Designing a minibinder against a DinB family protein

The target is a DinB family protein from Actinomycetes.

Target sequence: MPLVEAELDRRHPDRPKFRPTTPDGFREAWDLNERLWEATVARARRLPPDRLHESVDGEWSFIQTLRHLAFATESESWVGRCILGDSSPWHPLSLPWDQMDPRPGVPHDRDARPSLDEALALRLEGMAMTRRMVGSLTDERLDSRTEPLMGPGWPDEGETFPVRECLLVVLNEEWWHRIFAERDLAALEERG

Starting binder sequence: MVEKVKKIIEKLKEKLKNMDPEEQKEYLKELIKDDEFLEMVVFAMFRGGDSSEFVEIVEKVLS

All structures and changes in binding described here are computed predictions, not laboratory measurements.

What happens with glutamate in place of the binder's Met1, leucine in place of Lys33 and arginine in place of Leu62? Met1 forms a backbone hydrogen bond with target Asp57, Lys33 lies against target Glu7 while its backbone bonds to target Arg11, and Leu62 rests on target Leu3.

Result: The candidate is a far poorer predicted binder, with no reliable placement on the target. No single replacement can be blamed, and the starting sequence remains the working design.

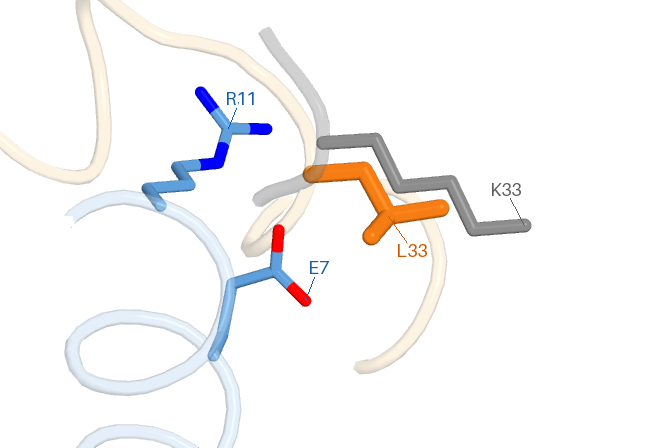
Leucine in place of Lys33 near target Glu7 and Arg11, with the old side chain gray, the new one orange and target residues blue. In every panel, a dashed line is a polar contact in that particular model; the text follows the consensus of the predictions, so the two can differ.

What does aspartate in place of Glu39 do? This glutamate, in the binder's third helix, lies against target Arg183 and forms a salt bridge with it.

Result: The replacement is predicted to stabilize the complex and enters the working design. Asp39 pairs with target Arg11 instead. The charge is unchanged, so the shorter side chain probably helps by holding it where this other arginine can use it.

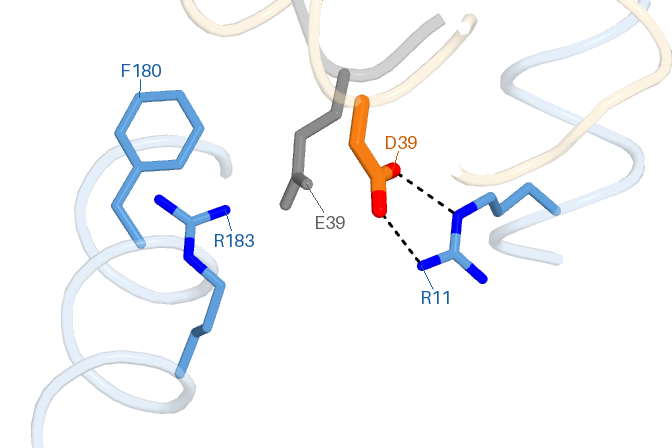
Aspartate in place of Glu39, with target Arg11, Phe180 and Arg183.

How does the binder fare with tryptophan in place of Phe43, a third-helix residue that only grazes target Glu59?

Result: Predicted binding is about the same, and Phe43 stays. Tryptophan brushes target Glu59 and Phe180, apparently too lightly for its larger ring to matter here.

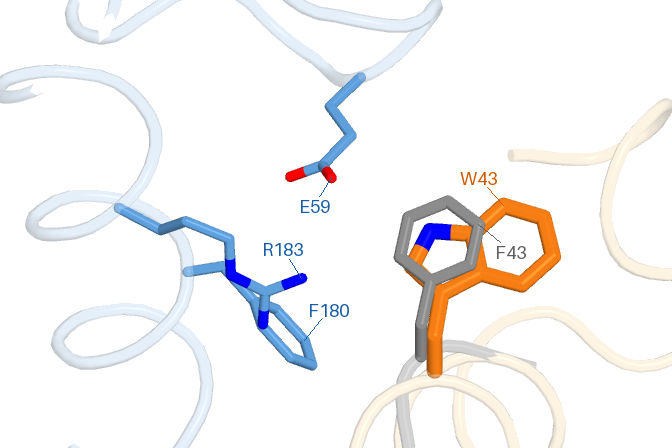
Tryptophan in place of Phe43, with target Glu59, Phe180 and Arg183.

What about valine in place of Phe46? This ring on the binder's third helix sits against target Trp176, His177 and Phe180.

Result: The candidate is a poorer predicted binder and is set aside. Valine reaches the same residues, but probably covers their aromatic surfaces less fully. Elsewhere, binder Lys33 and Asp35 lose their polar links to target Arg10.

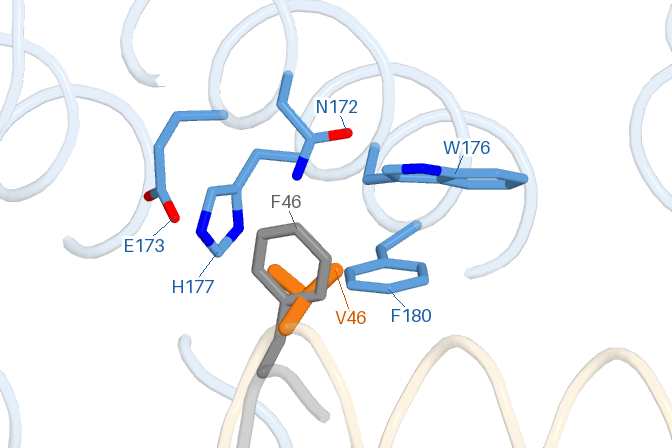
Valine in place of Phe46, beside target Trp176, His177 and Phe180.

What follows from glutamate in place of Arg47? The arginine, also in the third helix, donates a hydrogen bond to the backbone of target Gly58.

Result: The replacement is predicted to destabilize the complex and is dropped. Glutamate cannot donate that bond and merely skims target Gln99, while binder Lys33 and Asp35 again let go of target Arg10. A negative charge may also be unwelcome near the target's acidic Glu59 and Asp98.

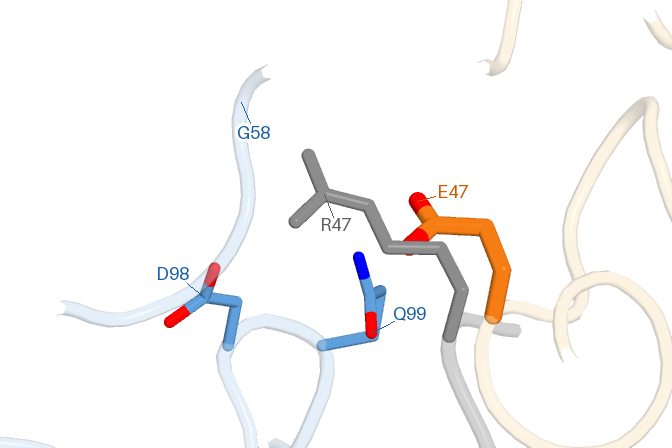
Glutamate in place of Arg47, with target Gly58, Asp98 and Gln99.

What is the effect of arginine in place of Leu38? From the third helix, this leucine nestles against target Glu7, Leu8 and Arg11.

Result: This is a much poorer predicted binder, and Leu38 is kept. The candidate has no dependable bound position, so its contacts are unknown. A long, positive side chain plausibly fits badly between the target's nonpolar Leu8 and positive Arg11.

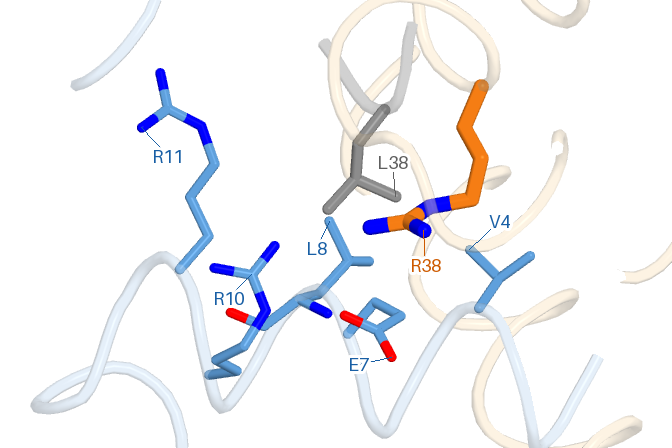
Arginine in place of Leu38, overlaid on the working design's pose near target Glu7, Leu8 and Arg11.

What happens with tyrosine in place of both Lys29 and Ile32, plus glutamate in place of Asp35? In the binder's second helix, Lys29 touches target Leu3, and Ile32 touches target Leu3, Val4 and Glu7. Asp35, in the third, forms salt bridges with target Arg10 and Arg11.

Result: Together they are predicted to destabilize the complex severely, and none is retained. No convincing bound arrangement emerges. Bulky rings might crowd the target's first helix, but their effect cannot be separated from that of the longer acid.

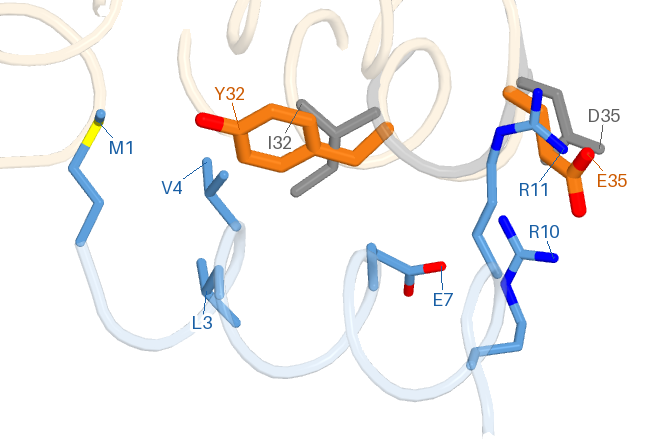
Tyrosine in place of Ile32 and glutamate in place of Asp35, overlaid on the working design's pose near target Leu3, Val4, Arg10 and Arg11.

How does phenylalanine do in place of Leu38, the binder residue lying against target Glu7, Leu8 and Arg11?

Result: The candidate is a far poorer predicted binder, so leucine stays. The ring keeps those neighbors and adds target Val4, but binder Lys29 leaves target Leu3, and Ile32 leaves target Val4 and Glu7. New polar links from the binder's first few residues to target Asp57 and Glu59 do not compensate. The ring may wedge the second helix away, and both replacements of Leu38 suggest there is little spare room.

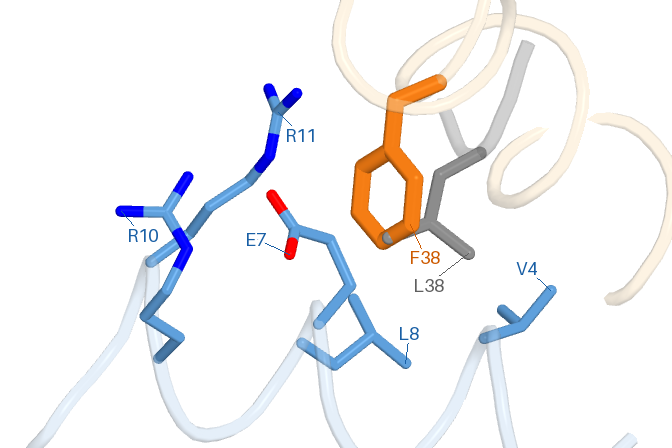
Phenylalanine in place of Leu38, with target Val4, Glu7, Leu8 and Arg11.

What comes of isoleucine in place of Val41, a third-helix residue in glancing contact with target Val4?

Result: This is a better predicted binder and becomes the working design. Ile41 settles against target Val4, its extra carbon probably closing a small nonpolar gap.

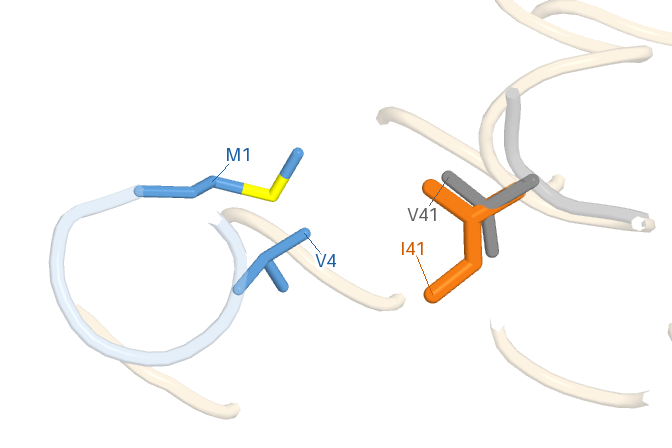
Isoleucine in place of Val41, with target Met1 and Val4.

What does aspartate in place of the binder's Glu59 do? This fourth-helix residue rests against the target's Met1.

Result: Predicted stability is essentially unchanged, and the working design keeps glutamate. Aspartate makes the same contact, which suggests that the acid's length matters little here.

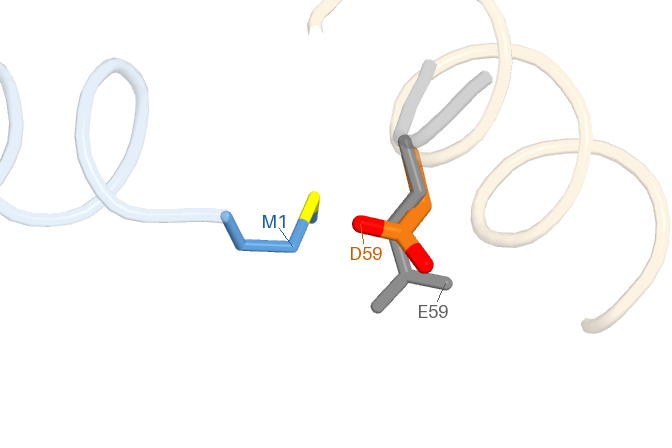
Aspartate in place of binder Glu59, beside target Met1.

What about leucine in place of Lys29, phenylalanine in place of Leu38 and arginine in place of Val42? Lys29 touches target Leu3, and Leu38 touches target Glu7, Leu8 and Arg11. Val42, in the third helix, meets target Leu8, Trp176 and Phe180.

Result: The combination is predicted to destabilize the complex greatly and is discarded. The binder shifts, Leu29 finds no lasting contact, and Ile32 loses target Leu3, Val4 and Glu7. Phe38 keeps the leucine's neighbors. Arg42 hydrogen-bonds to target His12 but lies near the like charge of target Arg11. Repulsion may contribute, although Phe38 was already very damaging alone.

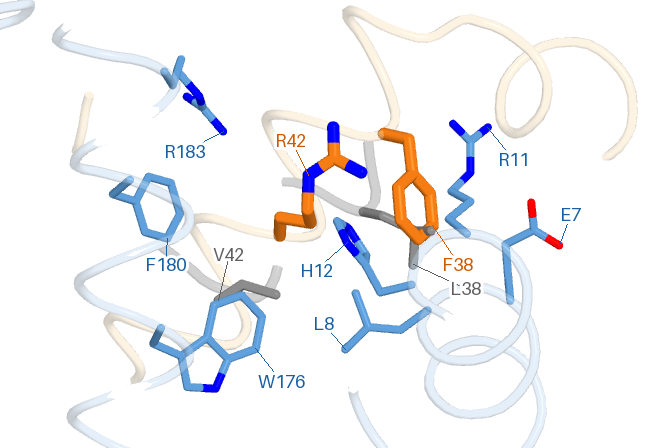
Arginine in place of Val42 and phenylalanine in place of Leu38, with target Leu8, Arg11, His12 and Trp176.

How does the binder respond to proline in place of Asp35, serine in place of Met45 and lysine in place of its Glu59? Asp35 forms salt bridges with target Arg10 and Arg11. Glu59 lies on target Met1, which the third helix's Met45 only brushes.

Result: The candidate is a much poorer predicted binder and is not kept. Pro35 still touches target Arg11 but has no charge to pair with it, Ser45 makes no consistent contact, and Lys59 stays on target Met1. Binder Asp39 gains a salt bridge to target Arg183, while Leu38 loses target Arg11. Removing the acid at position 35 is a plausible cause, though it is not isolated here.

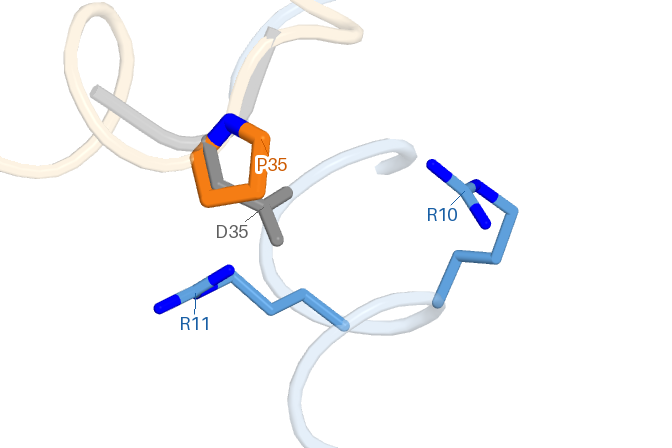
Proline in place of Asp35, with target Arg10 and Arg11.

What is the effect of arginine in place of Ile41, which sits against target Val4?

Result: The replacement is predicted to destabilize the complex sharply, leaving the binder's position uncertain, and Ile41 stays. Set beside valine and isoleucine, arginine is probably too long and too polar for this spot.

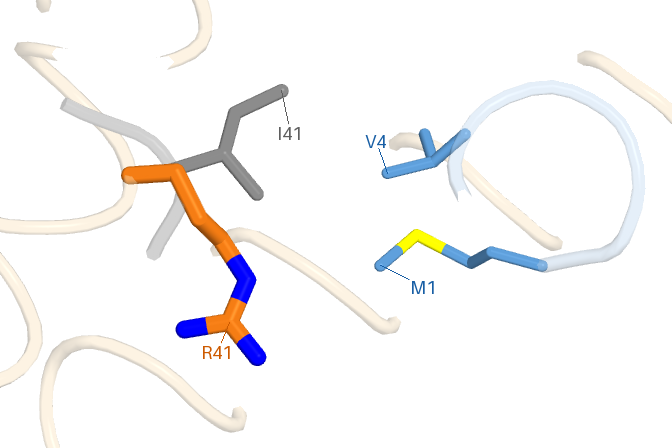
Arginine in place of Ile41, overlaid on the working design's pose near target Met1 and Val4.

What happens with alanine in place of Val42, tryptophan in place of Phe43 and lysine in place of Arg47? Val42 contacts target Leu8, Trp176 and Phe180, Phe43 now rests on target Glu59, and Arg47 now just reaches target Asp98 and Gln99.

Result: The candidate is a better predicted binder, and all three replacements join the working design. Ala42 keeps target Leu8 and Trp176, Trp43 lies against target Phe180 and hydrogen-bonds to target Glu59, and Lys47 forms a salt bridge with that glutamate. Binder Met1 gains contacts with target Asp57 and Glu59, while Ile41 loses target Val4 and Lys33 loses its bond to target Arg10. Tryptophan alone made no difference earlier, so the smaller alanine may make room for it, but the credit belongs to the set.

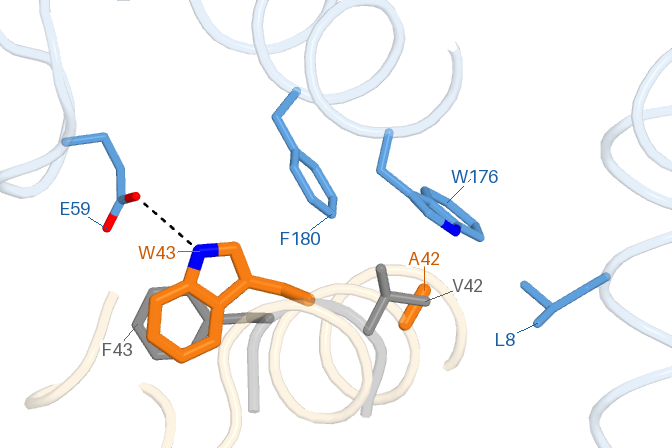
Alanine in place of Val42 and tryptophan in place of Phe43, with target Leu8, Glu59, Trp176 and Phe180.

What follows from glutamine in place of Asp35, the binder's salt-bridge partner for target Arg10 and Arg11?

Result: This replacement is predicted to destabilize the complex, so Asp35 remains. Glutamine touches target Arg11 and hydrogen-bonds to it, but the salt bridges are gone. A neutral amide seems an inadequate substitute for a negative charge beside these arginines.

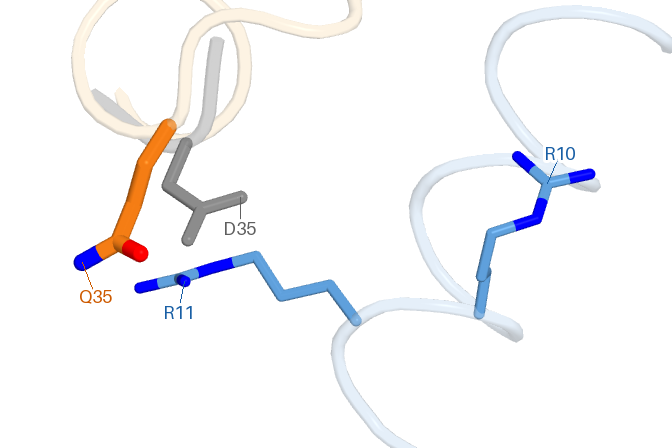
Glutamine in place of Asp35, with target Arg10 and Arg11.

How does aspartate in place of the binder's Glu59 fare in the present working design? The glutamate still lies against target Met1.

Result: The candidate is neither a better nor a poorer predicted binder, and it is not adopted. Aspartate keeps the contact and adds a hydrogen bond to the backbone of target Met1. A bond to a possibly mobile chain end may be worth little.

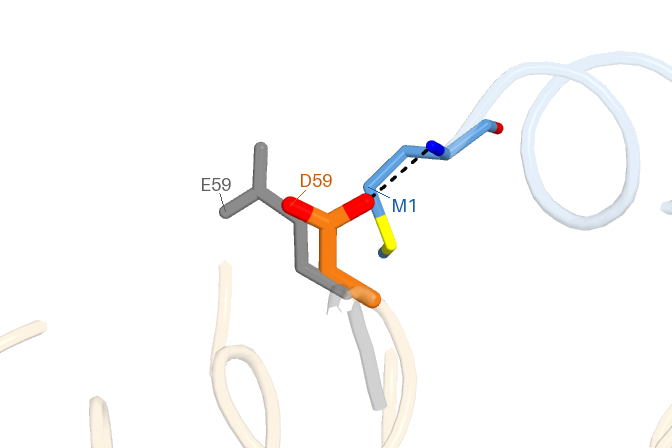
Aspartate in place of binder Glu59, with target Met1.

What does serine in place of Leu62 do? This leucine, in the binder's fourth helix, leans on target Leu3.

Result: It gives a poorer predicted binder, and Leu62 is retained. Serine only skims target Met1 and Leu3. Binder Ile41 regains target Val4, while binder Met1 no longer nestles against target Asp57. The small, polar serine probably leaves the target's leucine poorly covered.

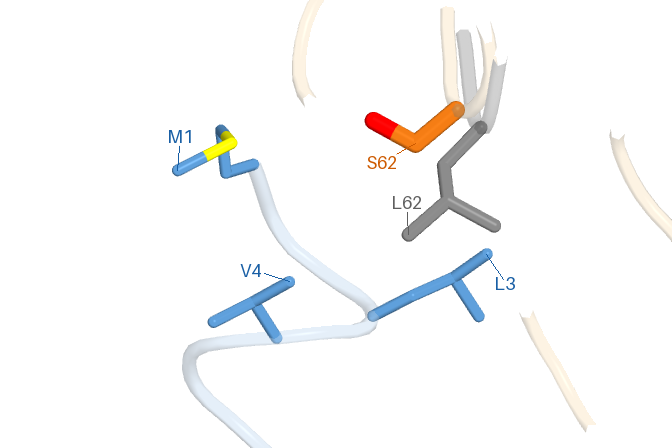
Serine in place of Leu62, with target Met1, Leu3 and Val4.

What comes of histidine in place of the binder's Met1, with tyrosine in place of both Trp43 and Leu62? Met1 touches target Asp57, Glu59 and Arg183, and shares a backbone hydrogen bond with Asp57. Trp43 bonds to target Glu59 and contacts target Phe180, and Leu62 covers target Leu3.

Result: The candidate is a far poorer predicted binder, with no trustworthy placement, and the working design stands. Several contact sites change at once, so the cause cannot be assigned.

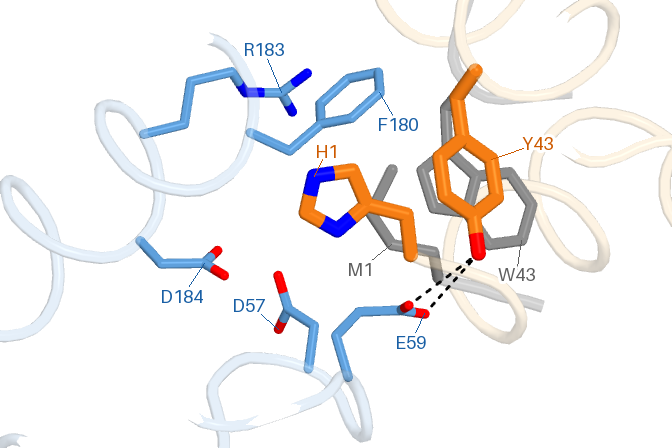
Histidine in place of binder Met1 and tyrosine in place of Trp43, with target Asp57, Glu59, Phe180 and Arg183.

The best design overall carries Asp39, Ile41, Ala42, Trp43 and Lys47. It is a far better predicted binder than the starting sequence, and its interface is modelled with confidence.

Final binder sequence: MVEKVKKIIEKLKEKLKNMDPEEQKEYLKELIKDDEFLDMIAWAMFKGGDSSEFVEIVEKVLS

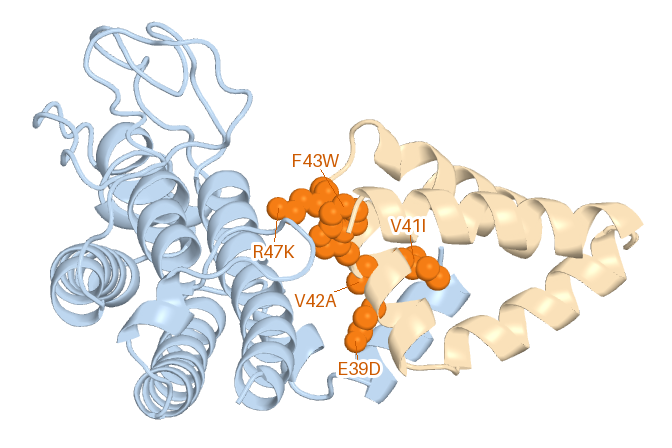
The whole final complex, with the target pale blue, the binder pale orange and the side chains that differ from the start as orange spheres.

For this target, the predictions favor a closely fitted nonpolar face on the binder's third helix. That means leucine at 38 against target Leu8, phenylalanine at 46 against target Trp176, His177 and Phe180, and isoleucine at 41, although its contact with target Val4 does not persist in the final design. On the flanking helices, binder Ile32 and Leu62 supply nonpolar cover for target Leu3.

Around this core, they favor complementary charges. Aspartates at binder positions 35 and 39 suit the target's Arg10 and Arg11 patch. Alanine at 42, tryptophan at 43 and lysine at 47 are favored as a group, with the last two engaging target Glu59, near where binder Met1 and Lys4 meet target Asp57. Binder position 59 accepts either acid.

The predictions argue against arginine or phenylalanine at binder position 38, arginine at 41, a small side chain such as valine at 46 or serine at 62, loss of the charge at 35, and an acid at 47. Replacements seen only in unfavorable combinations deserve caution, but their individual effects remain unknown.